# Antibody Fv replacements against a DUF2007 domain-containing protein

Target, a DUF2007 domain-containing protein from Rhodospirillales (possibly one domain of it): MKELLRTTDPVRLSWLLALLTDAGIEGIVLDTHTSILEGSIGAIPRRLMVAEEDHAAACRLLRDAGEELGA

Starting Fv, numbered sequentially along each of its heavy (H:) and light (L:) chains: VH: QVQLQQSGPDVVRPGVSVKISCKGSGYTFTDNNYHWVKQSHAKSLEWIGVIRTKKMKTKYNQKFKGKAAITVDKSSSTAYLELARLTSEDSAIYYCASNYGTTGMGYWGQGTSVTVSS VL: DIVLTQSPATLSVTPGDSVSLSCRASQTVLHFIHWYQQKSHESPRLLIKYATQLVSGIPSRFSGSGSGTDFTLSINSVETEDFGMYFCQQFFQGIRTFGAGTKLELK

In silico complex, binder last:
Amino acid sequence: MKELLRTTDPVRLSWLLALLTDAGIEGIVLDTHTSILEGSIGAIPRRLMVAEEDHAAACRLLRDAGEELGA
Amino acid sequence: QVQLQQSGPDVVRPGVSVKISCKGSGYTFTDNNYHWVKQSHAKSLEWIGVIRTKKMKTKYNQKFKGKAAITVDKSSSTAYLELARLTSEDSAIYYCASNYGTTGMGYWGQGTSVTVSS
Amino acid sequence: DIVLTQSPATLSVTPGDSVSLSCRASQTVLHFIHWYQQKSHESPRLLIKYATQLVSGIPSRFSGSGSGTDFTLSINSVETEDFGMYFCQQFFQGIRTFGAGTKLELK
Repeated sequence: MKELLRTTDPVRLSWLLALLTDAGIEGIVLDTHTSILEGSIGAIPRRLMVAEEDHAAACRLLRDAGEELGA
Repeated sequence: QVQLQQSGPDVVRPGVSVKISCKGSGYTFTDNNYHWVKQSHAKSLEWIGVIRTKKMKTKYNQKFKGKAAITVDKSSSTAYLELARLTSEDSAIYYCASNYGTTGMGYWGQGTSVTVSS
Repeated sequence: DIVLTQSPATLSVTPGDSVSLSCRASQTVLHFIHWYQQKSHESPRLLIKYATQLVSGIPSRFSGSGSGTDFTLSINSVETEDFGMYFCQQFFQGIRTFGAGTKLELK
């Protein structure tokens, strides 16, 4: 699995998953090792993950939809 | 550049089948999804379905299940639409389209006219 | 099925006018709307993606707005090359439907 992006915004994450699903790409959401010191669930970043074979296509799709992804 | 070239027009009798081709070029085959769209004489557009070439998965508009079959030939980068048991209601222009790199249909074939004549 | 209702069906204008074309969805489609232009005897052409994003190469006089159920395509100062059909299309949950279109024509 390879990371596309991290976000604390659950609404943004939900529609990004919908875009991936529409393209036939399976996305998985993982936490970034939660600790009690990080506070509420809304403050904990989630990782949007795809299979390595899908990563290039997923990046193109998300950039097309206006997302800024890391290099 | 991305190009989609469709087969020429067909005039057929009711009850037969027709198969329309859409040859693509200028992109990586596994990154492309082929859509088919019907445009009737009323100029309305109806989405028929899509084949996603990465996993060879199809999705159809329910209206066209049993009427349309979408396939692809990897070796020739060609998508196909087969229409079965044609009636006069199937007379239309049929477009193939690609959503390479987006969810919008950014690349379209020139259209294939199908005329069902009794 | 998600129904897209476009209005007006026909819009007659003089070049230089500014116009807005409406597309309403029978249920929320988020911002999962694309807009297409189709000129006479041509294939459709993608204009606006994701409700608001102008496609590269499309003139800046075109813009899109809206989310949820109500969407608008705007053309600031219509030019003669803009006459033709305009379709909205939703792709919510993978099933695509088109509106019936708005015809933009010379008054």

All structures and binding outcomes here are computed predictions, not assay results.

## Mutant 1

Introduced into the starting Fv, H:Arg52Tyr/L:Lys49Asn/L:Gly94Arg produces a large predicted loss in binding. In the parent, H:Arg52 and L:Lys49 form salt bridges with target Asp22 and Asp64, respectively, while L:Gly94 only grazes Asp22. The mutant cannot be placed reliably, so the cost of removing those charge pairs is an inference. The parent stays.

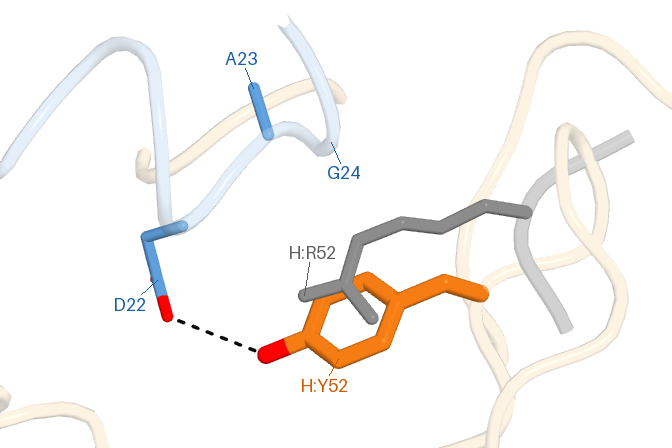
H:Arg52Tyr near target Asp22, Ala23 and Gly24, with the old side chain gray, the new one orange and target residues blue. In every panel, a dashed line is a polar contact in that particular model; the text follows the consensus of the predictions, so the two can differ.

## Mutant 2

According to the prediction, L:Lys49His/L:Arg96Lys makes the binder much worse at holding the target. The original residues pair with target Asp64 and Asp22, respectively. Histidine is mostly neutral and lysine is shorter than arginine, so both pairings may suffer, though no dependable pose shows this. The parent stays.

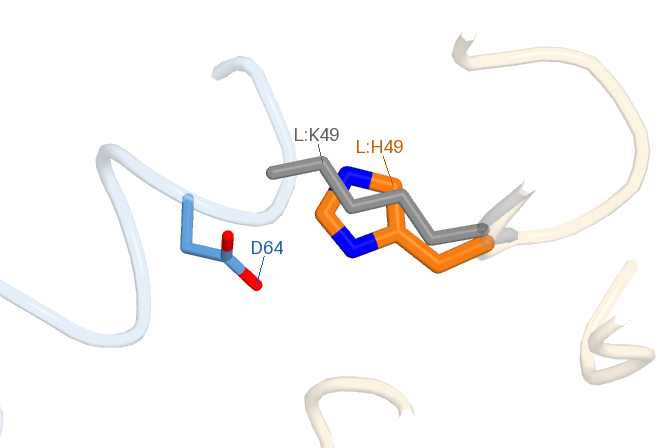
L:Lys49His by target Asp64, with the mutant laid onto the parent's pose.

## Mutant 3

Variant H:Thr102Ser/H:Thr103Asp gives a predicted affinity gain. H:Thr102 hydrogen-bonds to target Asp64, whereas the smaller serine bonds to target Asp22 and the Leu19 backbone. H:Asp103 replaces a marginal contact with a negative charge near target Asp64, normally a liability. H:Tyr100 gains packing on target Arg60, while H:Asp31 and H:Lys54 lose their salt bridges. The new contacts may outweigh these costs. This mutant becomes the parent.

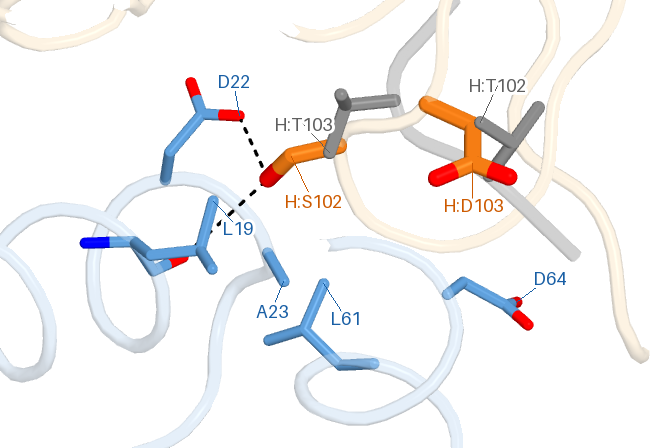
H:Thr102Ser/H:Thr103Asp among target Leu19, Asp22, Ala23, Leu61 and Asp64, with the old binder laid onto the new pose.

## Mutant 4

Computed against the parent, H:Arg52Tyr/L:Phe91Tyr comes out negative for binding. H:Tyr52 packs against target Thr21 and Asp22 and hydrogen-bonds to Asp22, but cannot reproduce arginine's salt bridge. The pose shifts, and L:Tyr91 lies against target Trp15, Ala18 and Leu19, giving up phenylalanine's contact with Asp22. H:Ser102 also loses its bond there, suggesting a weaker hold around that carboxylate. The parent stays.

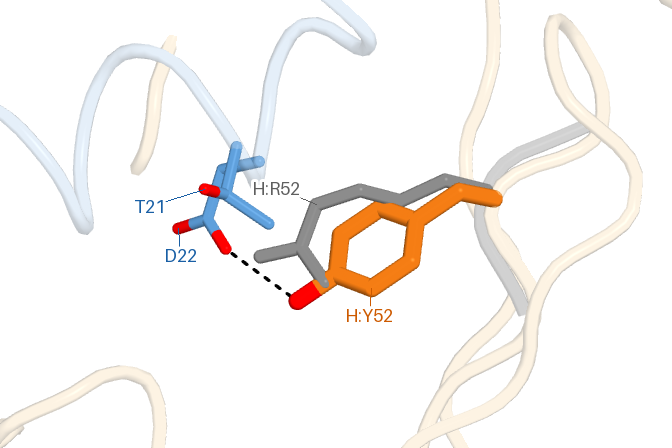
H:Arg52Tyr beside target Thr21 and Asp22, with the old binder laid onto the new pose.

## Mutant 5

The H:Arg52Phe/H:Tyr100Ile/L:Leu30Thr mutant is expected to bind far less avidly than the parent. Phenylalanine cannot supply arginine's polar bonds to target Asp22. The other replacements shrink side chains resting on target Arg60 and Trp15. Without a trustworthy pose, these possible costs remain unresolved, and none of the replacements is kept.

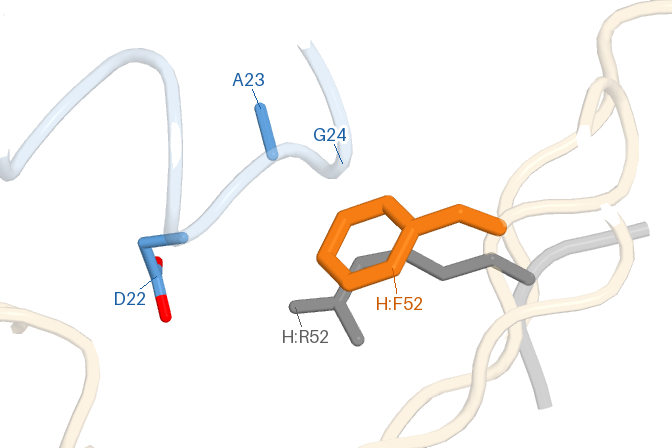
H:Arg52Phe near target Asp22, Ala23 and Gly24.

## Mutant 6

Against the parent, H:Gly101Leu/H:Gly106Leu/L:His31Lys is predicted to leave the Fv a better binder. Where glycine hardly reaches the target, H:Leu101 nestles among target Ala23, Ala57, Arg60 and Leu61. H:Asp103 also gains a salt bridge to Arg60, although L:Lys49 now sits near that same positive charge.

Neither H:Gly106 nor H:Leu106 makes steady contact, and L:Lys31 gives up histidine's packing on target Trp15. Filling a largely nonpolar patch with H:Leu101 is a plausible explanation, but no mutant isolates it. All three replacements carry forward.

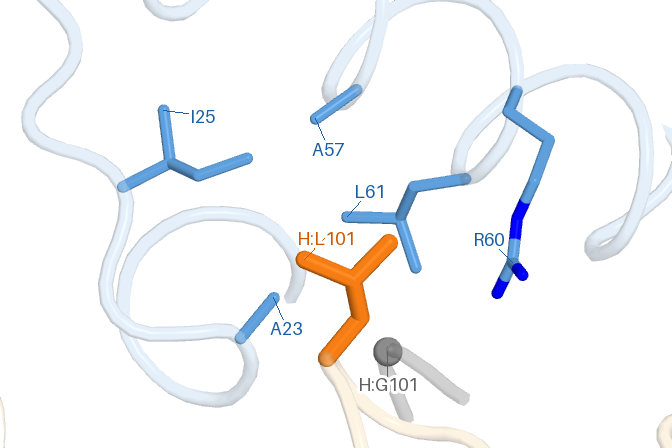
H:Gly101Leu among target Ala23, Ile25, Ala57, Arg60 and Leu61.

## Mutant 7

Introduced into the parent, H:Arg52Tyr/L:Leu30Ile produces a large loss in modelled binding. H:Tyr52 keeps a hydrogen bond to the target Asp22 backbone and lies along Asp22 to Gly24, but the salt bridge disappears. L:Ile30 contacts target Trp15 as leucine does, which makes the loss of arginine the likelier cause. The parent stays.

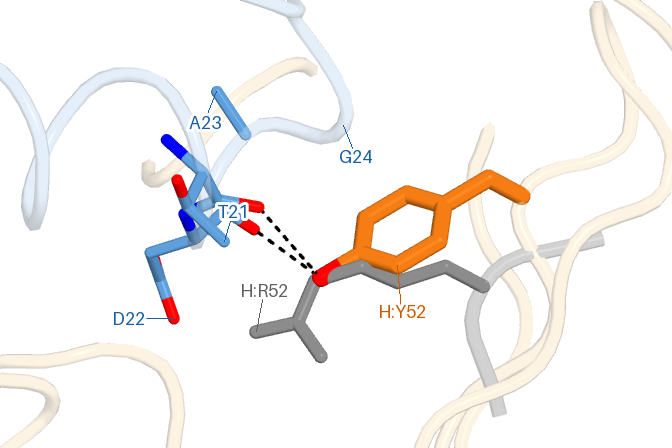
H:Arg52Tyr beside target Thr21, Asp22, Ala23 and Gly24.

## Mutant 8

According to the prediction, H:Lys55Glu/H:Tyr100Arg makes the binder much worse at holding the target. In the parent, H:Lys55 pairs with target Glu26 and H:Tyr100 rests on target Arg60. Each replacement would bring like charges together, so repulsion is plausible, although the mutant's placement is uncertain. Neither is kept.

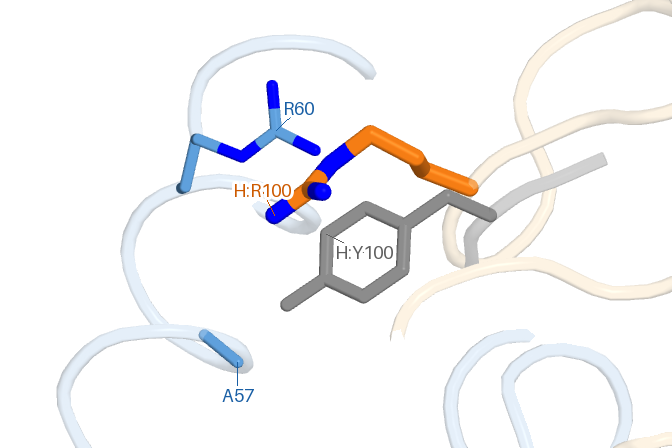
H:Tyr100Arg near target Ala57 and Arg60.

## Mutant 9

Variant H:Arg52Glu/H:Tyr100Gln gives a large predicted affinity loss. Glutamate puts an acid where arginine pairs with target Asp22, and glutamine removes the ring lying against target Arg60. Either could hurt, but there is no reliable complex to inspect. The parent stays.

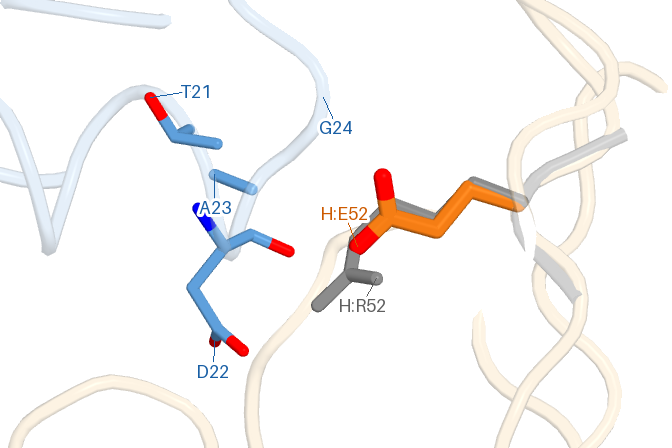
H:Arg52Glu near target Thr21 to Gly24, with the mutant laid onto the parent's pose.

## Mutant 10

Computed against the parent, H:Lys55Pro/H:Ser102Tyr comes out strongly negative for binding. Proline removes the charge that pairs with target Glu26 and constrains the loop. Tyrosine may be too bulky where serine hydrogen-bonds to target Asp22 and the Ala23 backbone. No credible pose tests either idea, and the parent stays.

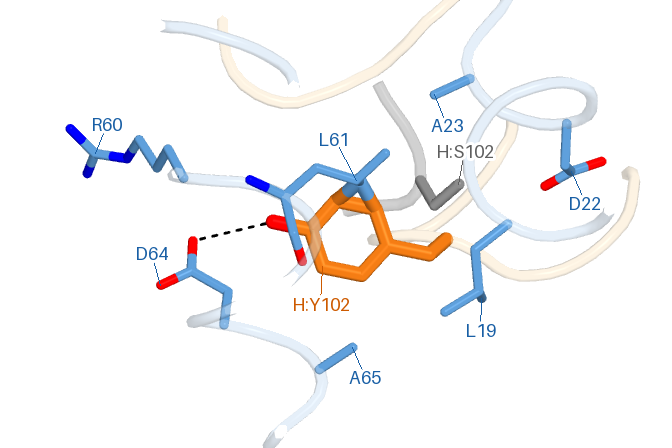
H:Ser102Tyr among target Leu19, Asp22, Ala23, Arg60, Leu61, Asp64 and Ala65.

## Mutant 11

The H:Asp103Glu/L:Tyr50Arg mutant is expected to bind far less avidly than the parent. H:Glu103 loses aspartate's salt bridge to target Arg60 yet remains near the like charge of target Asp64. L:Arg50 keeps contact with target Ala65 and trades tyrosine's packing on Asp64 for a salt bridge. That new pair apparently does not make up for what is lost. The parent stays.

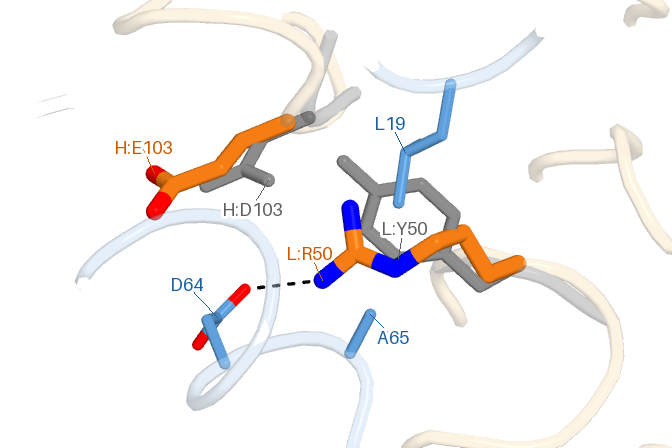
H:Asp103Glu/L:Tyr50Arg near target Leu19, Asp64 and Ala65, with the old binder laid onto the new pose.

## Mutant 12

Against the parent, H:Lys54Arg/H:Leu101Gln is predicted to leave the Fv a poorer binder. H:Arg54 retains the parent's salt bridge to target Asp54 and adds packing on Asp54 and Ala57. H:Gln101, however, holds only target Leu61, losing Ala23, Ala57 and Arg60, and H:Asp103 loses its bridge to Arg60. A polar amide probably suits this patch less well than leucine. The parent stays.

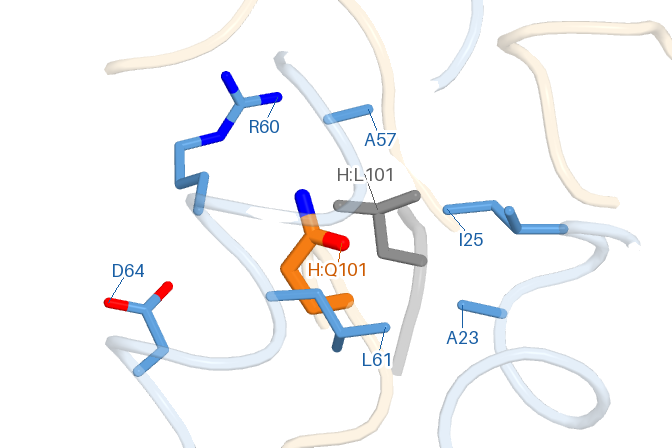
H:Leu101Gln among target Ala23, Ile25, Ala57, Arg60, Leu61 and Asp64.

## Mutant 13

Introduced into the parent, H:Tyr100Phe/H:Leu101Pro produces a large predicted loss in binding. Both original residues touch target Arg60, and leucine also covers the neighbouring nonpolar patch. Phenylalanine removes only a hydroxyl, whereas proline reaches less far and could distort CDR-H3. The mutant's pose is too uncertain to separate these effects, and the parent stays.

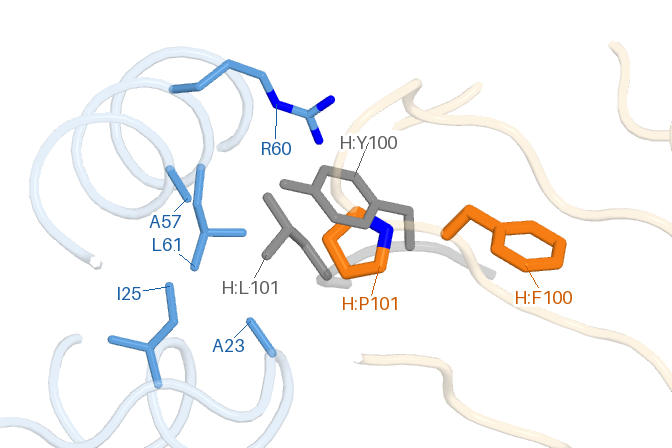
H:Tyr100Phe/H:Leu101Pro near target Ala23, Ile25, Ala57, Arg60 and Leu61, with the mutant laid onto the parent's pose.

## Mutant 14

According to the prediction, H:Ser102Gly/L:Gln53Glu makes the binder much worse at holding the target. Glycine removes the hydroxyl beside target Asp22. L:Gln53 hydrogen-bonds to the side chain and backbone of target Asp64, which glutamate might instead repel. Both explanations are tentative without a settled pose. Neither replacement is kept.

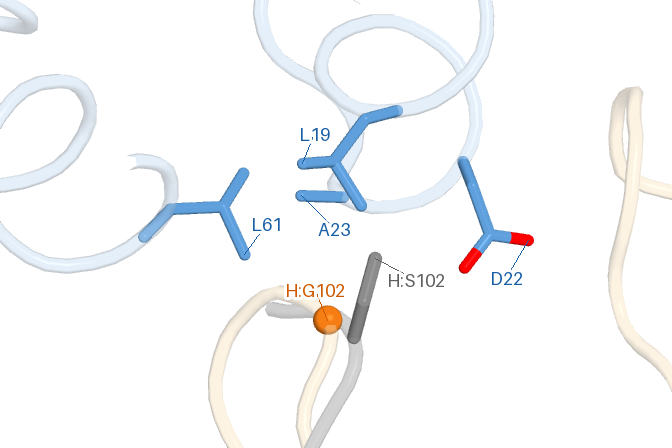
H:Ser102Gly near target Leu19, Asp22, Ala23 and Leu61.

## Mutant 15

Variant H:Lys55His/L:Gln53His/L:Phe91Tyr gives a large predicted affinity loss. The histidines may weaken lysine's pairing with target Glu26 and glutamine's bonds to target Asp64. L:Phe91 only brushes target Leu19 and Asp22 in this parent, so its contacts explain little. The mutant cannot be positioned with confidence, and the parent stays.

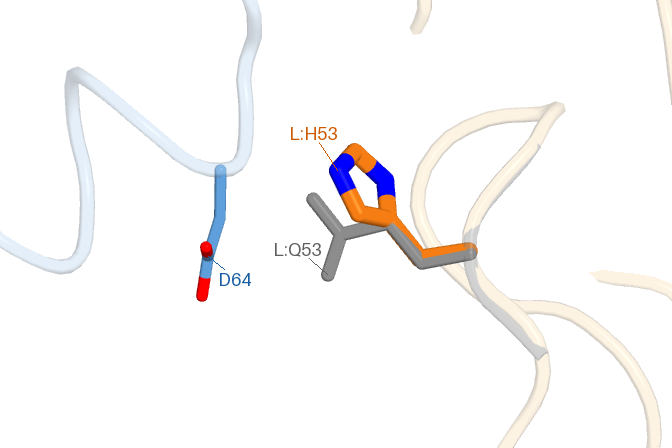
L:Gln53His by target Asp64, with the mutant laid onto the parent's pose.

## Mutant 16

Computed against the parent, L:Leu30Ile/L:Phe32Gly comes out positive for binding. The pose shifts, and L:Ile30 reaches target Val11 and Ser14 as well as Trp15. L:Gly32 gives up phenylalanine's packing on target Leu19 and Ala65 and merely skims Trp15. H:Arg52 loses its salt bridge to target Asp22 but gains a hydrogen bond to the Ala23 backbone and packing on Ala23 and Gly24. H:Leu101 leaves target Ala57.

L:Leu30Ile gained no contacts in mutant 7, so removing the nearby ring may be what lets the loop settle differently. Both replacements are kept.

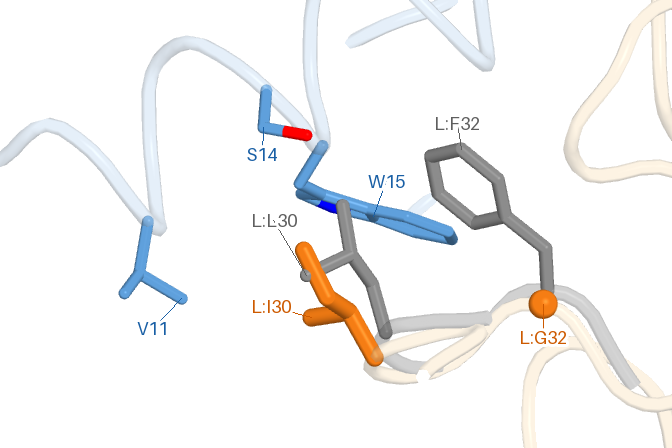
L:Leu30Ile/L:Phe32Gly near target Val11, Ser14 and Trp15, with the old binder laid onto the new pose.

## Final design

Mutant 16 is the best overall, carrying H:Gly101Leu/H:Thr102Ser/H:Thr103Asp/H:Gly106Leu/L:Leu30Ile/L:His31Lys/L:Phe32Gly. It is predicted to bind far better than the starting Fv, with moderate confidence in the modelled interface.

Final sequence: VH: QVQLQQSGPDVVRPGVSVKISCKGSGYTFTDNNYHWVKQSHAKSLEWIGVIRTKKMKTKYNQKFKGKAAITVDKSSSTAYLELARLTSEDSAIYYCASNYLSDGMLYWGQGTSVTVSS VL: DIVLTQSPATLSVTPGDSVSLSCRASQTVIKGIHWYQQKSHESPRLLIKYATQLVSGIPSRFSGSGSGTDFTLSINSVETEDFGMYFCQQFFQGIRTFGAGTKLELK

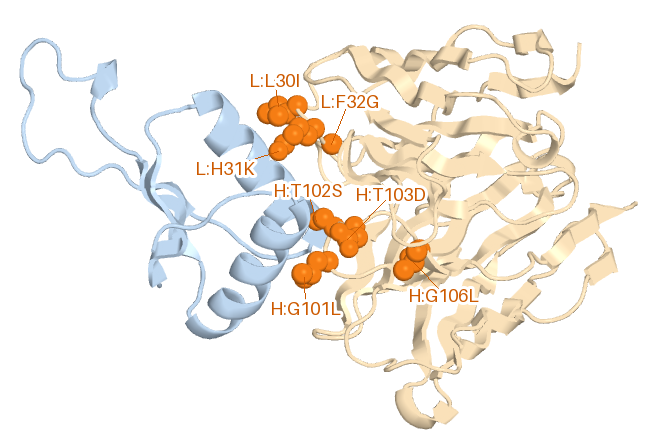
The final complex, with the target pale blue, the binder pale orange and side chains that differ from the start as orange spheres.

## What this target wants from a binder

Every mutant combines replacements, so preferences at single positions are inferred.

In the heavy chain, the predictions favor leucine at H:101 against target Ala23, Arg60 and Leu61, flanked by tyrosine at H:100 for Arg60 and a small hydrogen-bond donor, serine, at H:102 for target Asp22. They also favor H:Arg52 and L:Arg96 around Asp22. Every mutant replacing H:Arg52 fares worse, yet the final design lacks its salt bridge, so its reach and backbone hydrogen bonds may matter alongside charge. H:Lys55 offers a positive partner for target Glu26 or Asp54.

In the light chain, the predictions favor nonpolar cover for the target helix bearing Trp15 and Leu19, supplied by L:Ile30, L:Tyr50, L:Phe91 and L:Phe92, with L:Gly32 possibly making room. In the final pose, L:Lys31 lies on target Trp15 and pairs with Glu67, while neutral L:Gln53 bonds to the target Asp64 backbone.

The predictions disfavor aromatic or acidic residues at H:52, glutamine or proline at H:101, tyrosine or glycine at H:102, and loss of the lysine at L:49 or H:55. New like charges facing target Asp22, Glu26, Arg60 or Asp64 generally accompany predicted losses, although H:Asp103 near Asp64 shows that one can be tolerated.